The target is a bacterial polymerase nucleotidyl transferase domain-containing protein.

Target sequence: MKLSREEEIWLRAYCDELKKQLPGQIDRLSVFGSKARGKTHLESDLDILVIINSENASQKREARRIGYFLAADGKVIPSIIAYSRQEWDRRKSSGSSFRRAVERDEVRIL

Starting binder, a nanobody numbered sequentially along its chain: EVQLVESGGGVVQPGGSLRLSCAASGSIDSDNLMAWYRQAPGKQRELVALIFDDDKSESADSVKGRFTISRVNAKDTVYLQMNSLRPEDTALYYCYMGDIDEEDGEKYWGQGTLVTVSS

Structure prediction before any mutation:
């Protein structure tokens, strides 16, 4: 995994803010995609997976909202995908190629 | 593949209003997030406003109370209503779409529409 200084700062802040605003509700936070594989371009997005241990759609929205607005100044441009635990588990059962690709390369932060 | 085309930019005096439009075409997933970003000369591209797939929305603190994002599902169109414009709002405004179904290539940017606020 290869992140810029700004991306490391954002990721730490995002992790801290998720714990503060959604305590006990975050099942997983991971970096995936090109940055997790150590391939970077200056304009590459930072790909983030968040798994919520609740089936409440508002908590998925809140997790994404927190991340996007922490990066509002544009030093980082994140791309945040959020699933409930059930939605994520369903992708294992269905043999999702997306889930397999993420599991192969992801770097767990939480 | 999705394409995003912004329109509605122009020159306006301080205190004026503009409404930007972003038309999305192609294979659009209903579970998308859409946003407006902007980039002033010499500055980084910054988030202006987001709208989620359940139509809940939020504007960044820098424009809160002045700019509102909205979506018309039947038209695949996102708007940015810009009121009480200030010279610091001068920027190239970009539409963004984040698709949640696939890794890489599921994030789309428009070409931008220029807003100039000057007297």
């Amino acid at each position: 995994m290869k992140l810029s200084r700004e991306e490391e700062i954002w990721l730490r802040a995002y992790c801290d803010e998720l714990k503060k605003q959604l305590p006990g509700q975050i099942d997983r936070l991971s970096v995936f995609g090109s940055k997790a594989r150590g391939k970077t371009h200056l304009e590459s997005d930072l790909d983030i997976l968040v798994i919520i241990n609740s089936e409440n759609a508002s908590q998925k929205r809140e997790a994404r909202r927190i991340g996007y607005f922490l990066a509002a100044d544009g030093k980082v441009i994140p791309s945040i995908i959020a699933y409930s635990r059930q939605e994520w588990d369903r992708r294992k059962s269905s043999g999702s190629s997306f889930r397999r690709a993420v599991e192969r390369d992801e770097v767990r932060i939480l | 593949e999705v394409q995003l085309v912004e329109s509605g930019g122009g020159v306006v005096q301080p205190g004026g209003s503009l409404r930007l439009s972003c038309a999305a075409s192609g294979s659009i997933d209903s579970d998308n997030l859409m946003a407006w970003y902007r980039q002033a000369p010499g500055k980084q591209r910054e988030l202006v406003a987001l709208i989620f797939d359940d139509d809940k929305s939020e504007s960044a603190d820098s424009v809160k109370g002045r700019f509102t994002i909205s979506r018309v599902n039947a038209k695949d169109t996102v708007y940015l209503q810009m009121n009480s414009l200030r010279p610091e709002d001068t920027a190239l405004y970009y539409c963004y779409m984040g698709d949640i179904d696939e890794e890489d290539g599921e994030k789309y940017w428009g070409q931008g529409t220029l807003v100039t606020v000057s007297s």

Structures and binding effects here are all model predictions, and experiments might tell a different story.

We begin with two mutations in the binder's CDR2, p.Asp54Tyr and p.Glu58Met, and predicted affinity falls sharply. In the starting design, Asp54 forms a salt bridge with target Arg61, while Glu58 pairs with target Arg65 and rests against target Phe69. The mutant has no reliable pose to inspect, but removing both acids plausibly leaves these helical arginines without their charge partners.

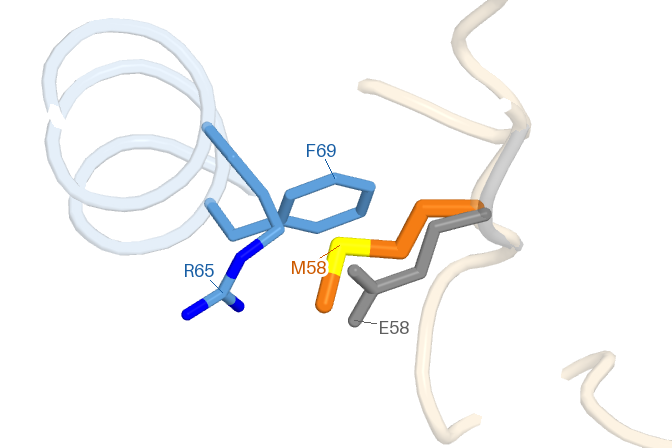
Here p.Glu58Met is overlaid on the earlier pose near target Arg65 and Phe69, with the old side chain gray, the new one orange and the target blue. In every panel, a dashed line is a polar contact in that particular model; the text goes by what most predictions agree on, which may be fewer bonds.

Next, p.Glu58Gln comes with p.Glu103Pro in CDR3, for a large predicted loss. Glutamine keeps the contact with target Phe69 but, being neutral, gives up the salt bridge to target Arg65. Proline settles against target Phe98, which Glu103 only grazed. The missing charge pair is a likely cost, though proline also constrains the loop.

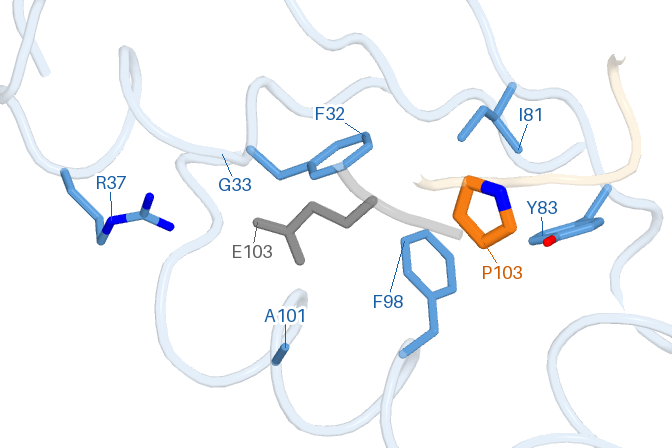
The p.Glu103Pro site is shown with target residues including Ile81, Tyr83 and Phe98.

With p.Phe52Ile in CDR2 and p.Lys107Leu in CDR3, predicted binding is weaker. Phe52 lies against target Arg61, Arg64 and Arg65; the smaller isoleucine misses Arg64, and binder Asp54 loses its hold on Arg61. Leu107 still touches target Asp45 and Ser79 but cannot replace lysine's salt bridge to target Asp47. Either site could account for the drop.

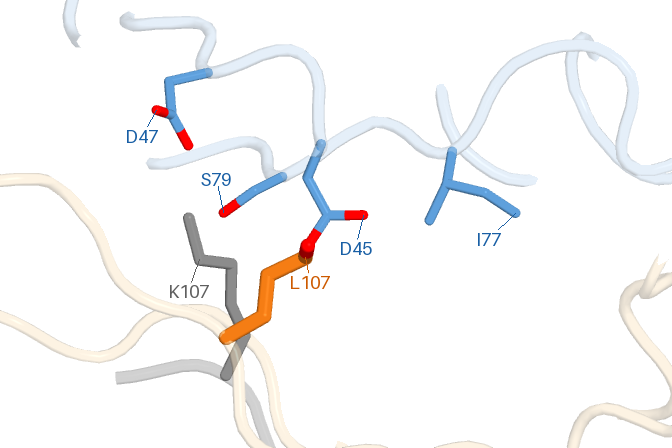
This view places p.Lys107Leu among target Asp45, Asp47, Ile77 and Ser79.

The CDR2 pair p.Phe52Gly and p.Ser59Arg brings a steep fall in predicted affinity, and no dependable pose emerges. Glycine removes the ring that covered the target's arginines. Ser59 only brushed target Phe69, and an arginine there adds positive charge near an already positive helix, so both mutations may hurt.

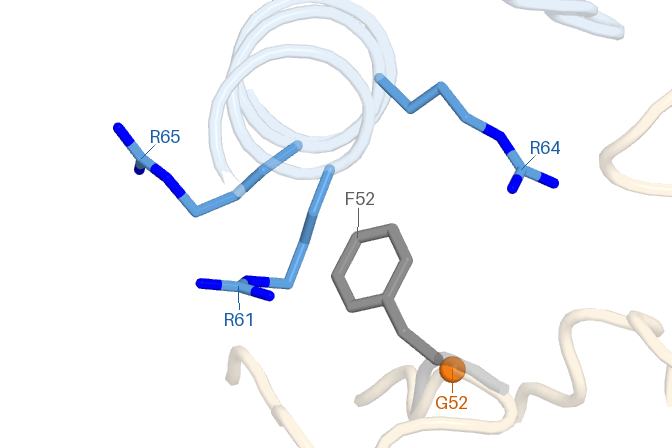
Overlaid on the earlier pose, p.Phe52Gly appears beside target Arg61, Arg64 and Arg65.

Now take p.Leu33Ile in CDR1 with p.Leu50Ala in CDR2. Predicted binding is much weaker. Ile33 keeps leucine's contacts with target Arg64 and Tyr68, but Ala50 reaches only target Phe69 and lets go of Tyr68. Binder Phe52 also shifts from target Arg61 toward Phe69. Shortening residue 50 may leave the aromatic patch poorly covered, although isoleucine's different branching could matter too.

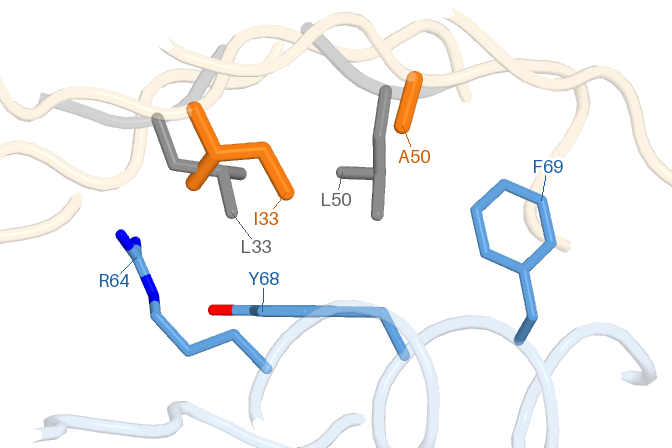
Both p.Leu33Ile and p.Leu50Ala are drawn with target Arg64, Tyr68 and Phe69.

Combining p.Lys56Tyr in CDR2 with p.Asp104Ala in CDR3 gives a predicted gain. Lys56 held a positive charge close to target Arg61, whereas tyrosine is neutral and lies against both Arg61 and target Arg65. Residue 104 makes no lasting contact in either form. Relief of charge repulsion is a reasonable explanation, and both mutations are carried forward as the working design.

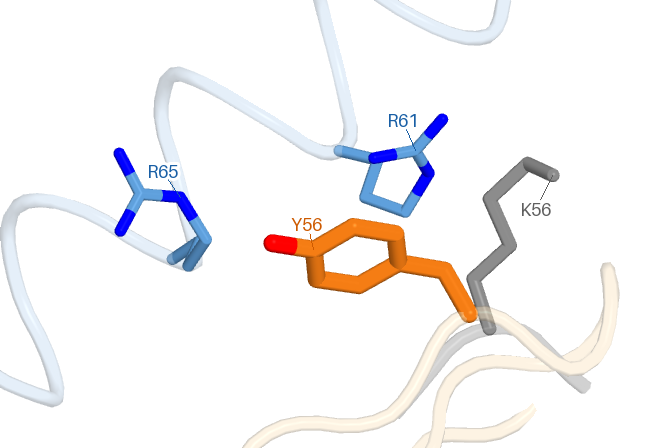
The close-up shows p.Lys56Tyr next to target Arg61 and Arg65.

On that background, p.Phe52Lys with p.Asp101Glu in CDR3 produces a large predicted loss. Lysine would put a positive charge where the phenyl ring met the target's arginines. Glutamate keeps the charge of Asp101, which pairs with target Arg91, but lengthens its reach. Repulsion at 52 seems the likelier problem, though there is no trustworthy pose to check.

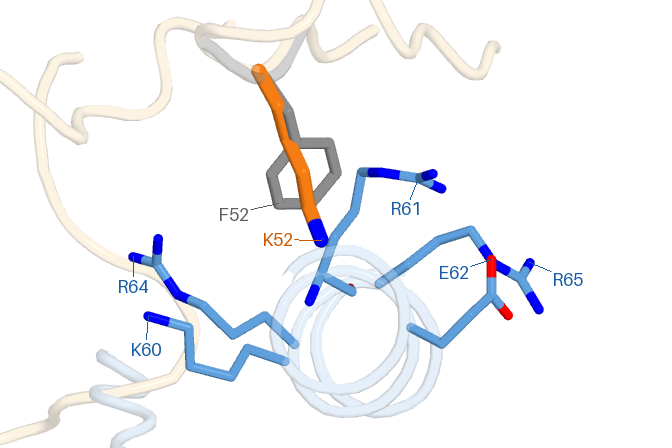
Laid onto the earlier pose, p.Phe52Lys is shown with target residues including Arg61, Arg64 and Arg65.

For p.Leu33Gln with p.Gly105Ile in CDR3, predicted affinity is about the same. Gln33 gives up the contact with target Arg64 but hydrogen-bonds to target Tyr68 and the backbone of target Ile80. Ile105 meets target Phe32, Ser79 and Ile81, where glycine only skimmed target Phe98. Elsewhere, binder Asp53 pairs with Arg64, while binder Glu102 loses a backbone hydrogen bond to target Tyr83. These exchanges may cancel, and the working design stands.

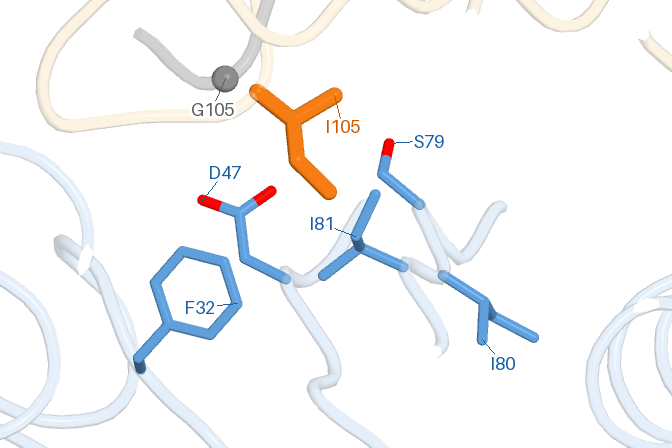
Target Phe32, Asp47, Ser79, Ile80 and Ile81 are drawn around p.Gly105Ile.

The mutant carrying p.Phe52Met and, in CDR3, p.Tyr96Val has far weaker predicted binding. Methionine is hydrophobic but lacks the flat face that phenylalanine offers the target's arginines. Tyr96 only lightly touched target Tyr68 and Ser79, and valine is shorter still. With the pose uncertain, we cannot tell which missing ring matters more.

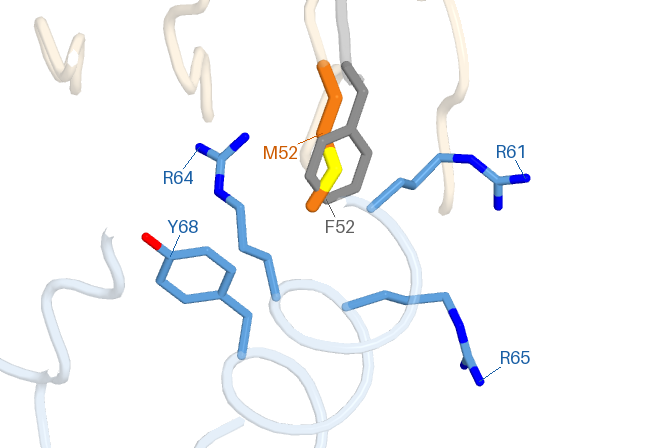
Here p.Phe52Met is shown with target Arg61, Arg64, Arg65 and Tyr68.

When p.Leu33Ile is paired with p.Phe52Val, predicted affinity drops a long way, and the model finds no convincing pose. The original residues both lean on target Arg64, with Leu33 also touching target Tyr68. Their replacements branch close to the backbone, and valine is much smaller than phenylalanine, so they may fit this helix poorly.

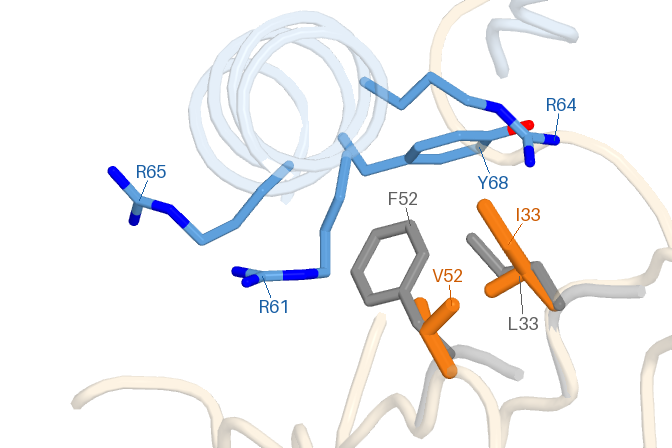
On the earlier pose, p.Phe52Val and p.Leu33Ile are overlaid near target Arg61, Arg64, Arg65 and Tyr68.

Three CDR3 mutations, p.Gly98Val, p.Asp99Thr and p.Gly105Ala, together make predicted binding stronger. Ala105 packs against target Ile81 and Phe98, where glycine made only a glancing contact. Val98 touches the target lightly, and Thr99 has no steady partner. Around them, binder Tyr96 now packs against and hydrogen-bonds to target Tyr68, and binder Ile100 reaches Ile81, although binder Glu102 and Lys107 release target Tyr83 and Ser79. Replacing glycines may steady the loop, but no single mutation can take the credit. All three join the working design.

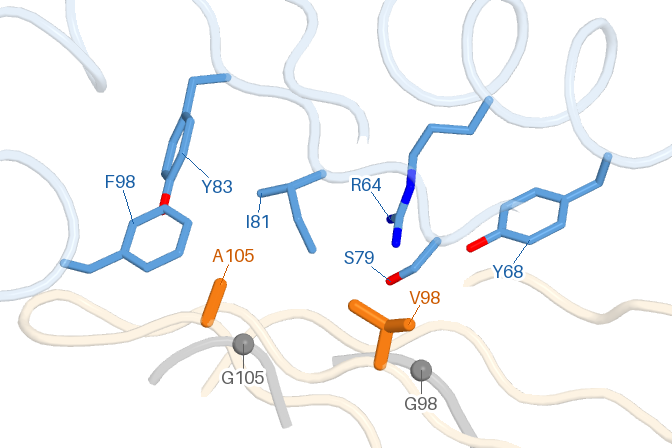
The view shows p.Gly105Ala and p.Gly98Val with target residues including Tyr68, Ile81 and Phe98.

From there, p.Phe52Trp with p.Asp101Phe lowers predicted affinity. Tryptophan keeps the contacts with target Arg61, Arg64 and Arg65 and extends to target Tyr68. However, binder Leu33 loses Arg64, binder Tyr56 loses Arg65, and binder Tyr96 loses its hydrogen bond to Tyr68, suggesting that the bigger ring crowds its neighbours. Phe101 also forfeits the backbone hydrogen bond that Asp101 made with target Arg91.

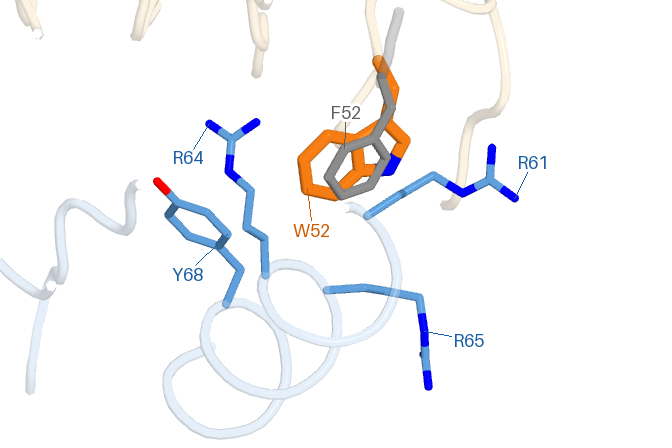
Target Arg61, Arg64, Arg65 and Tyr68 accompany p.Phe52Trp in this close-up.

The combination of p.Glu58Asp, p.Ile100Leu and p.Glu103Tyr yields a predicted loss. Asp58 preserves both the salt bridge to target Arg65 and the contact with target Phe69. In CDR3, Leu100 keeps target Ile81 but loses target Tyr83, and Tyr103 trades hydrogen bonds with target Ser96 and Ser97 for a backbone one with target Phe98. Binder Tyr96 also leaves target Tyr68, so a disturbed CDR3 looks the more likely cause.

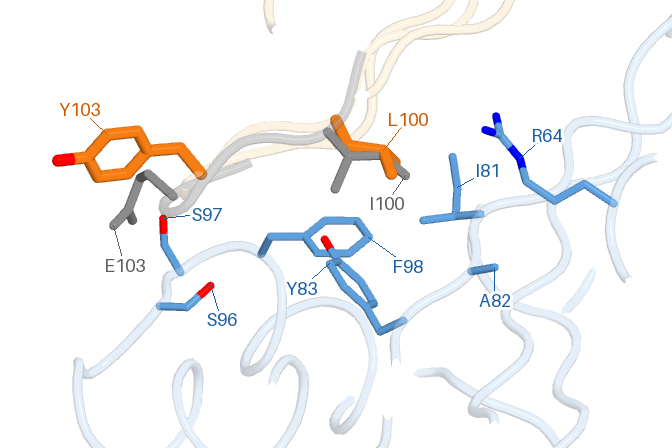
Here p.Ile100Leu and p.Glu103Tyr appear with target residues including Ile81, Tyr83, Ser96, Ser97 and Phe98.

With p.Tyr56Pro, p.Tyr96Gln and p.Asp101Tyr, predicted affinity falls heavily. Pro56 retains target Arg61 but not Arg65, and it may distort CDR2. Gln96 loses tyrosine's packing and hydrogen bond with target Tyr68, and Tyr101 no longer holds target Arg91. The salt bridge from binder Glu102 to target Arg90 goes as well, so the damage spans both loops.

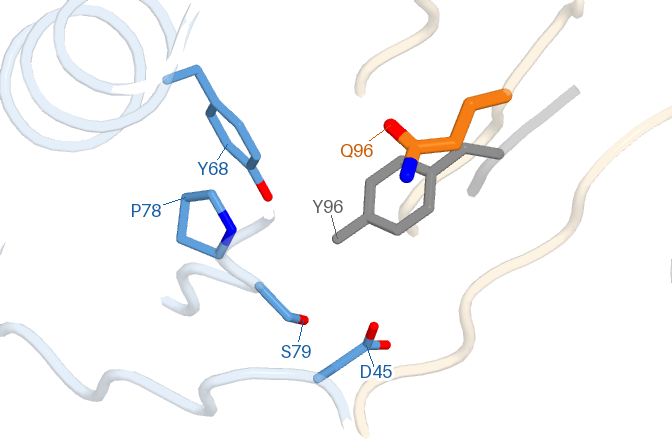
The p.Tyr96Gln site is drawn with target Asp45, Tyr68, Pro78 and Ser79.

Putting p.Asp101Gln together with p.Ala105Leu leaves predicted binding essentially unchanged. Gln101 drops the hydrogen bond to target Arg91, which suggests that this bond is dispensable. Leu105 keeps target Ile81 and exchanges target Phe98 for Phe32, Asp47 and Ser79, while binder Leu33, Gln44 and Leu47 shed some packing. There appears to be room at 105, with no net reward for filling it, and the working design keeps its alanine.

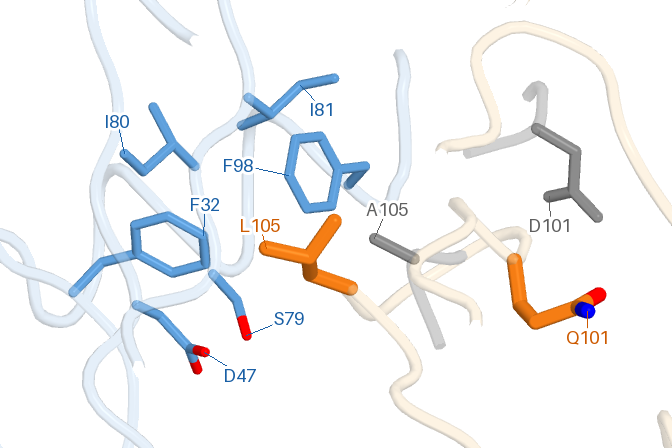
With the old binder laid onto the new pose, p.Ala105Leu and p.Asp101Gln are shown with target residues including Phe32, Ile81 and Phe98.

The pair p.Tyr56Thr and p.Ser59Asp makes no real difference to predicted affinity and is not adopted. Threonine touches target Arg61 but falls short of Arg65, and Asp59, like serine, only grazes target Phe69. So the earlier gain may owe more to removing lysine than to adding a ring, unless the new negative charge at 59 compensates here.

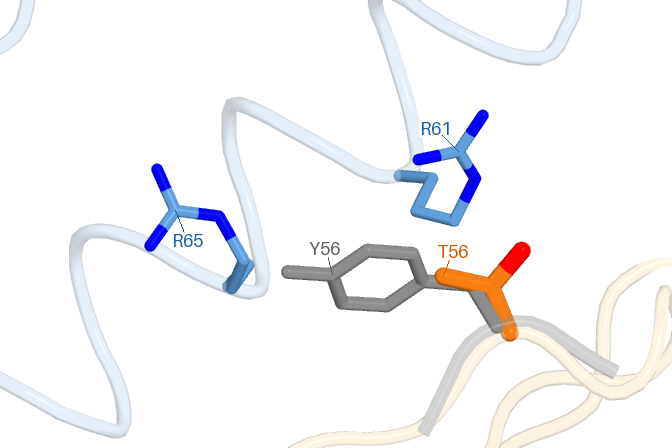
This close-up sets p.Tyr56Thr beside target Arg61 and Arg65.

Back at the same helix, p.Phe52His and p.Asp54Tyr cause a large predicted loss. The smaller, more polar histidine keeps target Arg61 but loses Arg64 and Arg65. Tyr54 makes no stable contact where aspartate formed a salt bridge. Binder Asp53 takes over the pairing with Arg61, apparently without making up for the rest.

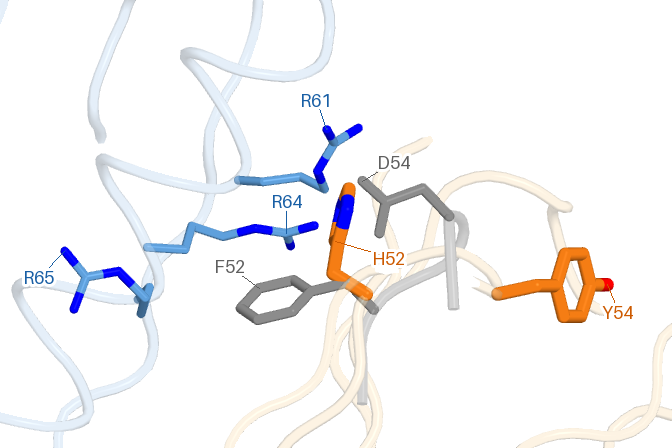
Both p.Phe52His and p.Asp54Tyr are shown with target Arg61, Arg64 and Arg65.

Predicted binding is weaker for the mutant combining p.Asp54Gly, p.Val98Thr and p.Glu102His. Gly54 gives up the salt bridge to target Arg61, and His102 swaps the one to target Arg90 for a backbone hydrogen bond with target Phe98. Thr98 gains a hydrogen bond to target Ser79, but binder Tyr96 comes away from target Tyr68. The new contacts, including a salt bridge from binder Glu103 to target Arg104, seem not to repay those losses.

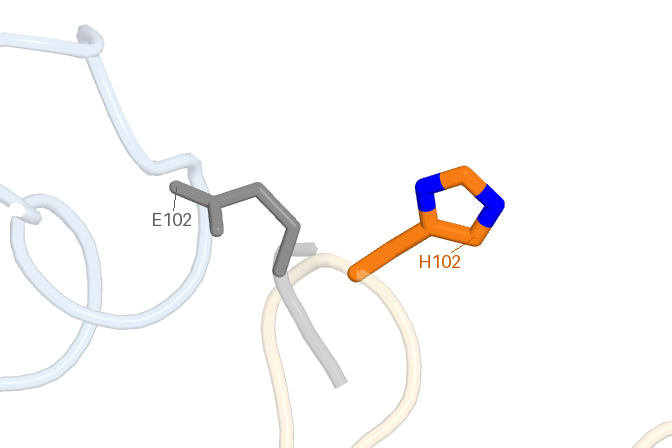
With the old binder laid onto the new pose, p.Glu102His is shown with no target residue near enough to draw.

Introducing p.Leu33Arg and p.Leu50Phe reduces predicted affinity. Arg33 loses leucine's packing against target Arg64 and Tyr68 and brings a like charge close to Arg64. Phe50 keeps the contacts with target Tyr68 and Phe69, but binder Tyr96 is dislodged from Tyr68. Repulsion and crowding may both contribute, even though binder Asp53 gains a salt bridge to Arg64.

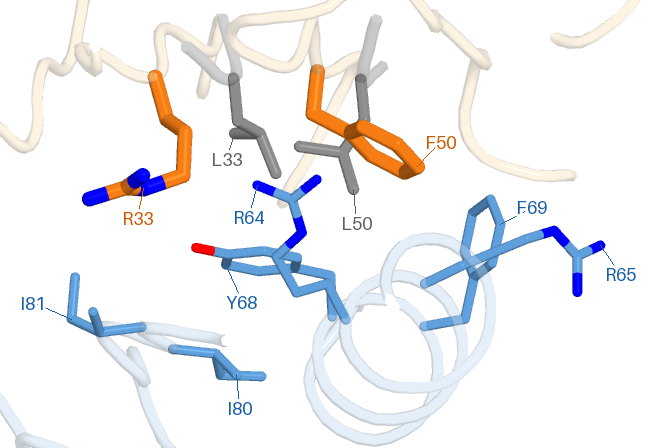
Here p.Leu50Phe and p.Leu33Arg are drawn with target residues including Arg64, Tyr68 and Phe69.

The best design overall is therefore the working design carrying p.Lys56Tyr, p.Gly98Val, p.Asp99Thr, p.Asp104Ala and p.Gly105Ala. Its predicted binding is far stronger than that of the start, and its interface is modelled with confidence.

Its sequence is: EVQLVESGGGVVQPGGSLRLSCAASGSIDSDNLMAWYRQAPGKQRELVALIFDDDYSESADSVKGRFTISRVNAKDTVYLQMNSLRPEDTALYYCYMVTIDEEAAEKYWGQGTLVTVSS

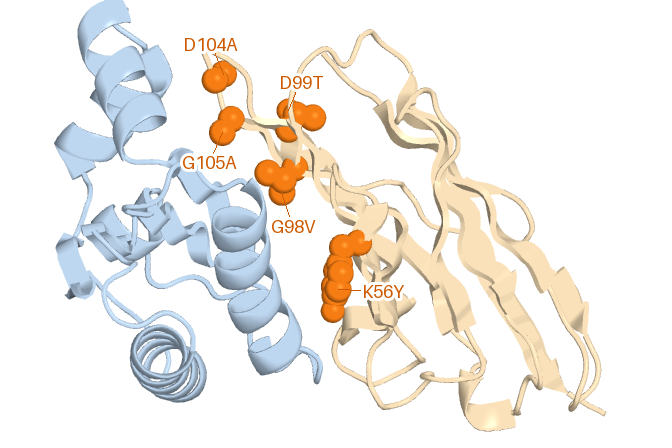
The whole final complex shows the target in pale blue, the binder in pale orange and the side chains that differ from the start as orange spheres.

So what does this target want? Every mutant changed several residues, so these preferences are inferences. Against the target's Arg61, Arg64 and Arg65, the predictions favor phenylalanine at binder position 52, flanked by the acids Asp54 and Glu58, with a neutral residue such as tyrosine or threonine at 56. Every mutant that replaced Phe52 fared worse, whether the substitute was smaller, larger or charged.

Over target Tyr68 and Phe69, they favor leucines at binder positions 47 and 50 and tyrosine at 96, with leucine or possibly glutamine at 33. In CDR3, they favor hydrophobic contact with target Ile81, Tyr83 and Phe98 through Ile100 and Ala105; more bulk at 105 is tolerated without predicted benefit. Around the edge, the favored design pairs binder Glu102 with target Arg90, Glu103 with target Ser96 and Ser97, and Lys107 with target Asp45 and Asp47. Its framework Leu47 and Trp109, never varied here, hydrogen-bond to target Ala72 and Asp45 respectively.

The predictions argue against placing positive charge at binder positions 33, 52 or 56, stripping the acids that face the target's arginine-rich helix, and making changes that pull binder Tyr96 away from target Tyr68.